Engineer: What is the target?

Analyst: It is an integral membrane protein from the fungal family Clavicipitaceae, possibly just one domain of it.

Engineer: The target sequence is: MTKSLQVTAASWALISVAHAAAAKDWQSNAKFQTLSRVSRSCARIGWYQGSGFMFISALLNYAWSRNPALLLDPVHKAIAGALVAVMWVSGWRYAKAGVTGNMVAVGAMGALQTYSVFVA

The starting binder, a nanobody numbered sequentially along its chain, is: QVQLQESGGGLVQAGGSLRLSCAASGNTSGFRVAGWYRQAPGKEREFVAAINEVGSTIYADSVKGRFTISRDNAKNTVYLQMNSLKPEDTAVYYCASVSGAYWGQGTQVTVSS

Where does it sit?

Analyst: Against the target's N-terminal Met1 and a partly helical stretch from Asn67 to Leu72, using both CDR and framework residues. All the complexes here are computer models, so every binding outcome is a prediction rather than a measurement.

Engineer: Explain what Ile58→Phe, in the binder's CDR2, does to binding.

Analyst: It is predicted to impair binding severely. Ile58 nestles among the target's Met1, Pro68, Leu71 and Leu72, whereas the Phe candidate has no reliable placement on the target. Both side chains are hydrophobic, so the likely trouble is the ring's size and shape. The starting design remains the running best.

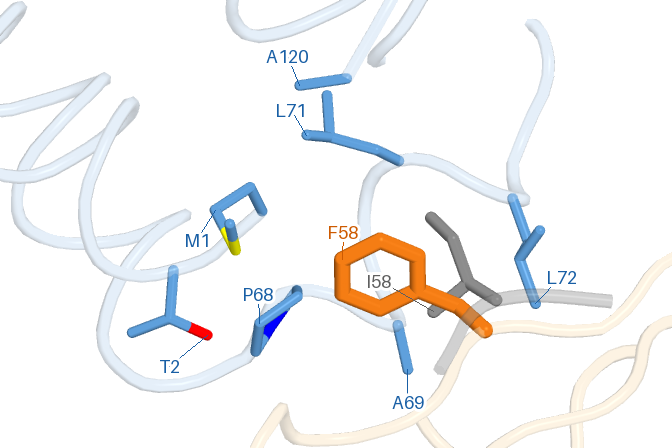
Ile58→Phe near the target's Met1, Pro68, Leu71 and Leu72, with the old side chain gray, the new one orange and target residues blue. Dashes in these pictures mark polar contacts in a single prediction; the text goes by what most predictions agree on, which may be fewer bonds.

Engineer: What is the expected outcome of Ala50→Val + Ile51→Arg + Asn52→Asp + Ile58→Val, all in CDR2?

Analyst: Probably much weaker binding, so none is kept. Before the edits, the binder's Ala50 rests on the target's Ala69, Ile51 grazes Leu72, Asn52 hydrogen-bonds to the Leu72 backbone, and Ile58 fills its hydrophobic niche. Afterward, the model finds no convincing complex. Added bulk at 50 or new charges beside a leucine could be responsible, but the effects cannot be separated.

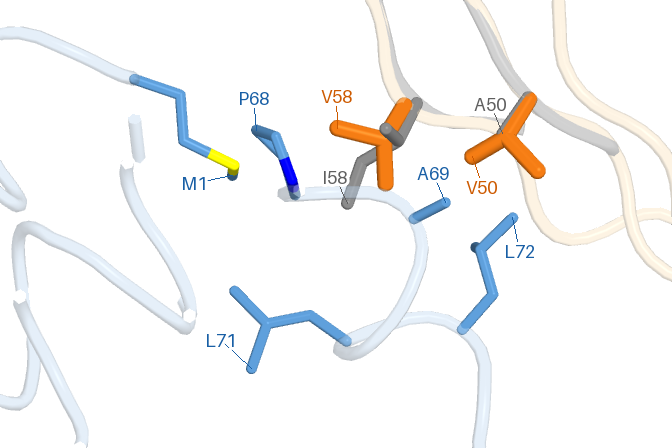
Ile58→Val and Ala50→Val, laid onto the earlier design's pose, near the target's Pro68, Ala69 and Leu72.

Engineer: Does Val33→Ile, in CDR1, push affinity up or down?

Analyst: Up, by prediction. Val33 touches the target's Leu72, and Ile keeps that contact while reaching Asp73. One more carbon apparently covers more surface without crowding. Ile33 enters the running best.

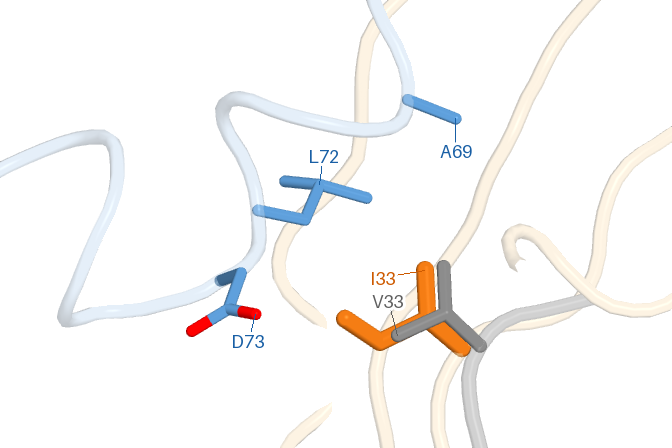
Val33→Ile beside the target's Ala69, Leu72 and Asp73.

Engineer: Explain how Ile58→Tyr affects binding.

Analyst: It greatly impairs predicted binding and is dropped. Tyr still meets the target's Met1, Pro68 and Leu72, but loses Leu71. Taken with Phe, this suggests that the niche accommodates a compact aliphatic group better than a broad aromatic ring.

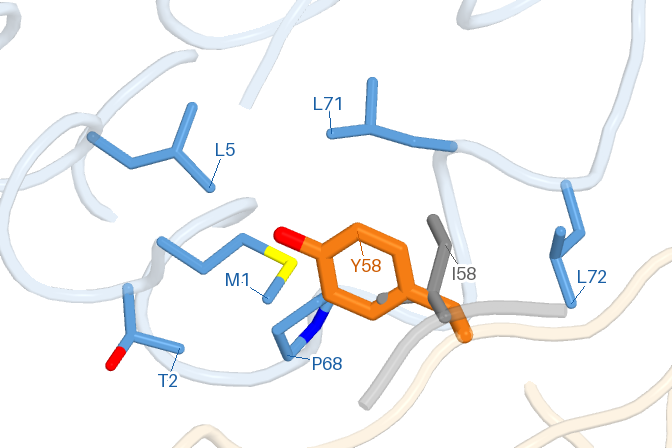
Ile58→Tyr among the target's Met1, Pro68, Leu71 and Leu72.

Engineer: What should we expect from Val98→Ala, in CDR3?

Analyst: Probably improved binding. In the running best, Val98 lies against the target's Ala69 and Leu70. Ala gives up Leu70, keeps Ala69, and makes a backbone hydrogen bond to Asn67, which the starting design has but the model with Ile33 and Val98 lacks. The smaller side chain may let the backbone settle more comfortably. Ala98 is carried forward.

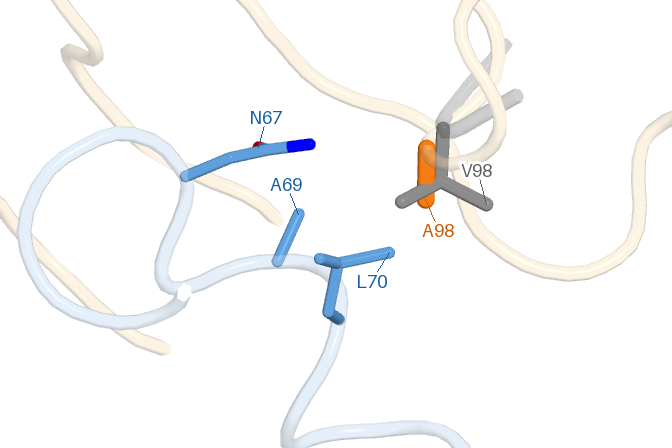
Val98→Ala next to the target's Asn67, Ala69 and Leu70.

Engineer: Which way does Ala98→Phe move affinity?

Analyst: Sharply down, in the prediction. Phe reaches the target's Leu70 and Asp73, but loses both the Ala69 contact and the backbone bond to Asn67. The ring plausibly holds the binder's backbone away from its partner, a cost the new contacts do not repay. Ala98 stays.

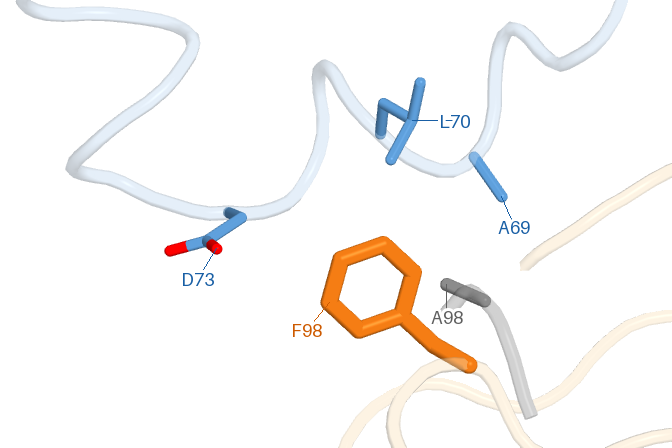
Ala98→Phe near the target's Ala69, Leu70 and Asp73.

Engineer: Explain what Arg32→Lys, in CDR1, does.

Analyst: It leaves predicted binding about the same. Neither side chain makes a lasting contact with the target, and the positive charge is preserved, so little changes at the interface. The running best keeps Arg32.

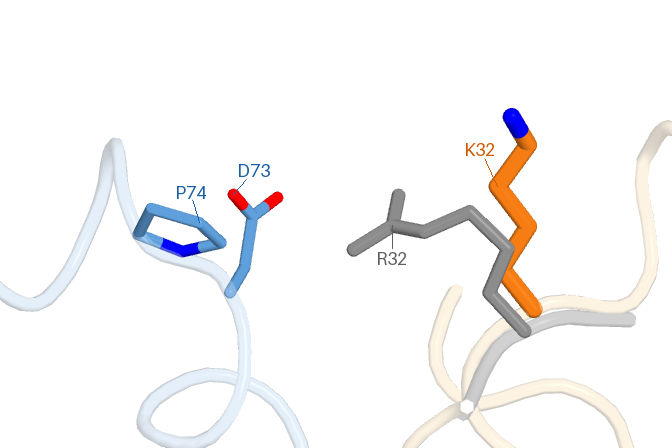
Arg32→Lys with the target's Asp73 and Pro74.

Engineer: What is the expected outcome of Ile33→Met + Ala50→Gly + Thr57→Tyr + Tyr59→Leu?

Analyst: Probably diminished binding, and the candidate is set aside. Met33 retains the contacts with the target's Leu72 and Asp73, but Gly50 leaves Ala69 and only brushes Leu72. In CDR2, the binder's position 57 remains marginal and 59 remains out of steady contact. Elsewhere, its Asn52 stops pressing on Leu72 and its Ala98 loses Ala69. The interface seems to loosen, though no single edit can be blamed.

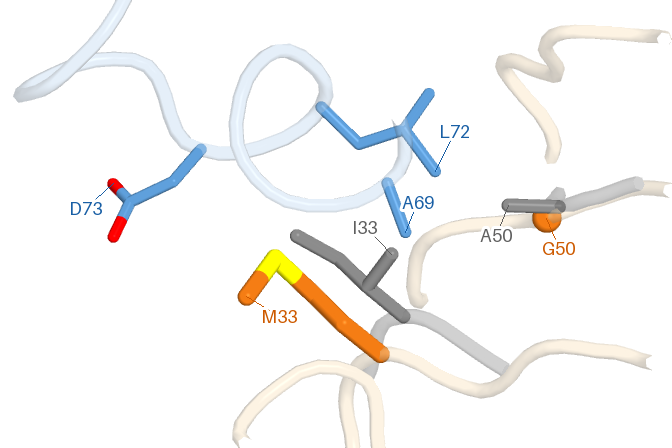
Ile33→Met and Ala50→Gly near the target's Ala69, Leu72 and Asp73.

Engineer: I'd welcome your opinion on whether Ile58→Met + Ala98→Ser raises or lowers affinity.

Analyst: It lowers predicted affinity a great deal, so both are discarded. Met58 touches the same target residues as Ile, and Ser98 keeps the backbone bond to Asn67 but loses Ala69. That seems a small change for so large a drop, and the contacts do not fully explain it. Methionine's flexibility or serine's polarity may contribute.

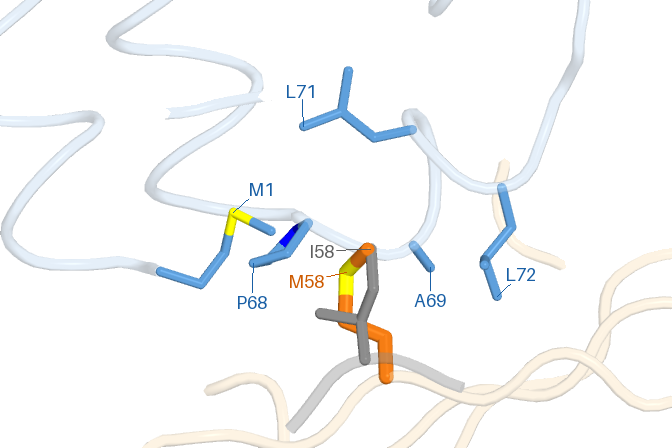
Ile58→Met among the target's Met1, Pro68, Leu71 and Leu72.

Engineer: Explain the effect of Ile33→Ser + Ile58→Leu.

Analyst: The pair is predicted to impair binding badly. Short, polar Ser33 loses hold of the target's Leu72 and Asp73, while Leu58 keeps Met1, Pro68 and Leu72 but misses Leu71. A salt bridge between the binder's framework Glu44 and the target's Arg66 also disappears. Lost hydrophobic coverage is a reasonable explanation, though either edit could dominate. The running best is unchanged.

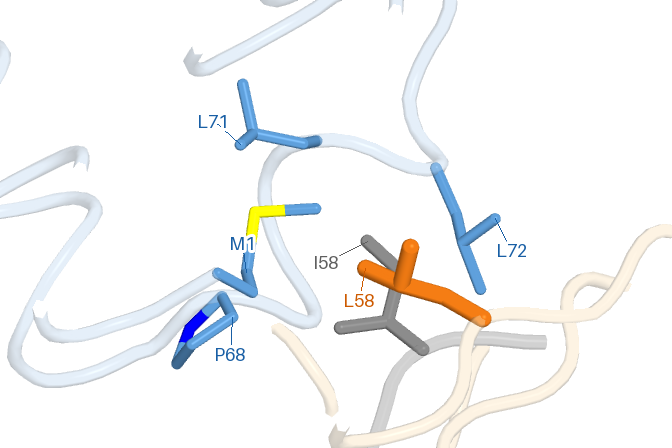
Ile58→Leu among the target's Met1, Pro68, Leu71 and Leu72.

Engineer: What do you expect from Ala50→Val + Asn52→Leu?

Analyst: Probably far poorer binding, and neither is adopted. The binder's Ala50 and Asn52 sit against the target's Ala69 and Leu72, respectively; with the edits, no dependable binding arrangement emerges. Val may be too bulky at 50, and Leu has no side-chain group for hydrogen bonding. Neither explanation is isolated here.

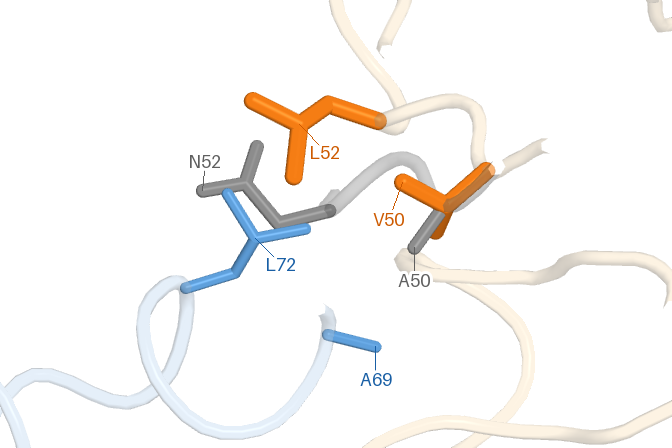
Ala50→Val and Asn52→Leu beside the target's Ala69 and Leu72.

Engineer: Does Ala50→Gly + Ile51→Val + Ser56→Gln + Ile58→Val, all in CDR2, send affinity up or down?

Analyst: Up, the models suggest, and this becomes the running best. Gly50 only skims the target's Ala69 and Leu72, and the binder's positions 51 and 56 still just graze Leu72. Val58 holds Met1, Pro68 and Leu72 while releasing Leu71. These contacts do not explain the gain, although smaller side chains might let the loop seat better. Gly50 and Val58 each also appear in an earlier, poorer candidate, so the credit belongs to the combination.

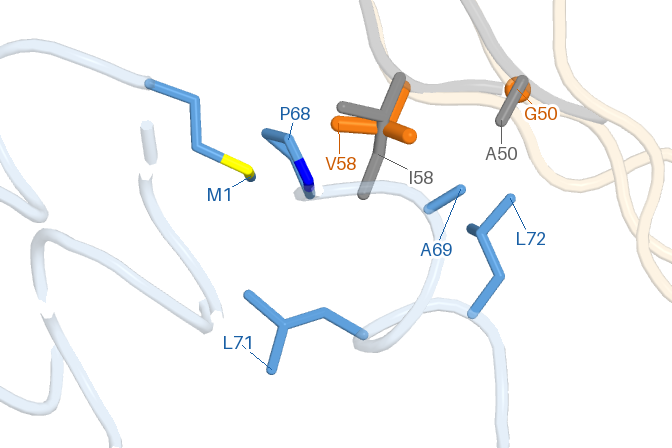
Ile58→Val and Ala50→Gly near the target's Met1, Pro68, Ala69 and Leu72.

Engineer: Explain what Ile33→Val + Gly50→Arg + Tyr59→Phe + Ala98→Tyr does to binding.

Analyst: It impairs predicted binding heavily and is rejected. In the running best, the binder's Ile33, Gly50 and Ala98 all gather around the target's Ala69, while Tyr59 has no stable contact. The candidate cannot be placed with confidence. Large side chains at 50 and 98 could crowd that spot, consistent with the Phe98 result, but the cause remains uncertain.

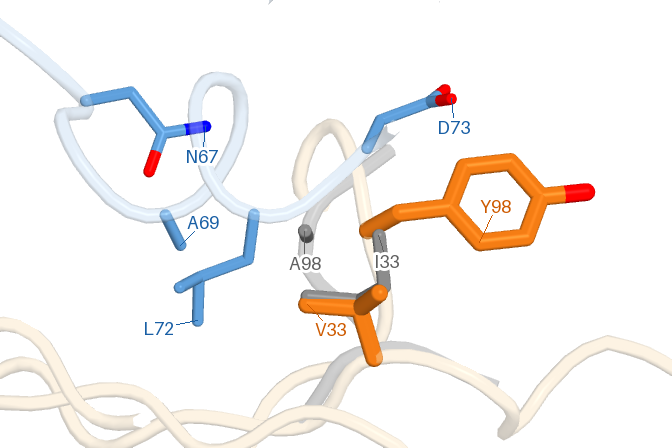
Ala98→Tyr and Ile33→Val, laid onto the earlier design's pose, near the target's Asn67, Ala69, Leu72 and Asp73.

Engineer: What is the expected outcome of Asn52→Phe?

Analyst: Probably greatly diminished binding. In the running best, Asn52 both touches the target's Leu72 and hydrogen-bonds to its backbone. Phe keeps the touch and adds Pro74, but cannot make the bond. Extra nonpolar contact appears to be a poor substitute, so Asn52 stays.

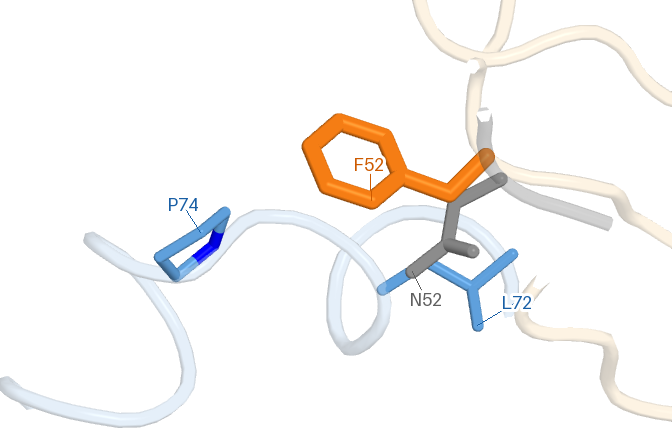
Asn52→Phe beside the target's Leu72 and Pro74.

Engineer: And where does Asn52→Met take affinity?

Analyst: Down, in the models, though less steeply than Phe. Met also meets the target's Leu72 and Pro74 and forfeits the hydrogen bond, while the binder's Gln56 gains firmer contact with Leu72. A flexible chain may fit more easily than a ring, but the shared loss points to that bond as valuable. The running best keeps Asn52.

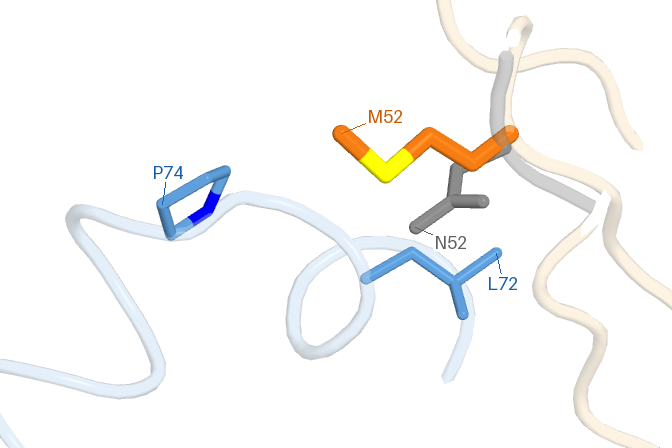
Asn52→Met beside the target's Leu72 and Pro74.

Engineer: Explain what Ser99→Tyr + Ala101→Asp, both in CDR3, does to binding.

Analyst: It is predicted to enhance binding, and both edits join the running best. Ser99 has no consistent target contact, whereas Tyr99 leans on the target's Leu70 and hydrogen-bonds to Asp73 and His76. Tyrosine suits such a mixed surface, offering a ring to the leucine and a hydroxyl to polar partners. The binder's position 101 stays clear of the target, so Tyr99 is the likelier contributor, though no candidate tests it alone.

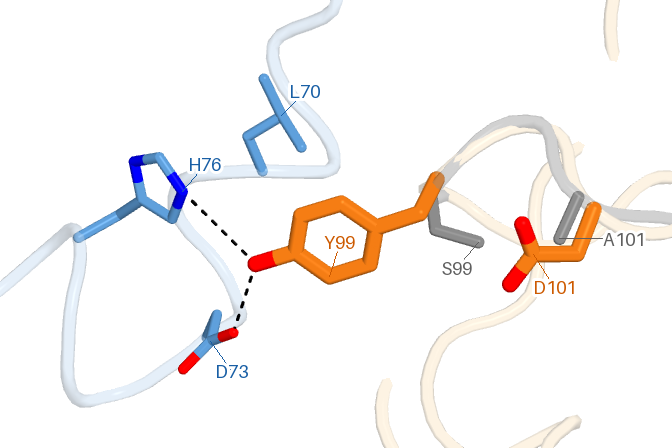
Ser99→Tyr and Ala101→Asp with the target's Leu70, Asp73 and His76.

Engineer: Which design is best overall?

Analyst: That last candidate, which has a confidently modeled interface and far better predicted binding than the start. It carries Val33→Ile + Ala50→Gly + Ile51→Val + Ser56→Gln + Ile58→Val + Val98→Ala + Ser99→Tyr + Ala101→Asp.

Its sequence is: QVQLQESGGGLVQAGGSLRLSCAASGNTSGFRIAGWYRQAPGKEREFVAGVNEVGQTVYADSVKGRFTISRDNAKNTVYLQMNSLKPEDTAVYYCASAYGDYWGQGTQVTVSS

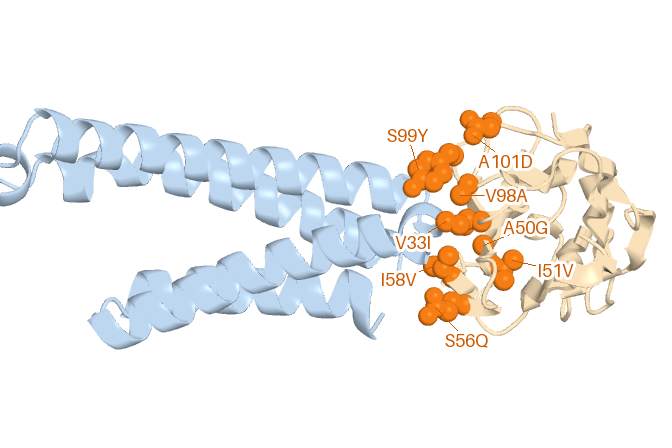
The whole final complex, with the target pale blue, the binder pale orange and side chains that differ from the start as orange spheres.

Engineer: So what does this target want from a binder?

Analyst: The predictions favor compact nonpolar side chains surrounded by well-placed polar bonds. On the binder, that means Ile33 against the target's Ala69, Leu72 and Asp73, Val or Ile at 58 against Met1, Pro68 and Leu72, and Gly or Ala at 50. Position 98 does best with Ala, its backbone bonded to the target's Asn67. The binder's Asn52 supplies a bond to the Leu72 backbone, and its Tyr99 spans Leu70, Asp73 and His76.

The binder's framework also takes part, though no edit tests it. Tyr37 bonds to the target's Asn67, Glu44 pairs with Arg66, Phe47 covers Pro68 and Ala69, and Asp61 bonds to the backbone of Met1 through Lys3.

The models argue against aromatic rings at the binder's 58 and 98, against hydrophobic replacements for Asn52 and, less certainly, against anything larger than Ala at 50. They favor keeping those close-fitting positions small and placing bulk at 99, where it finds new partners.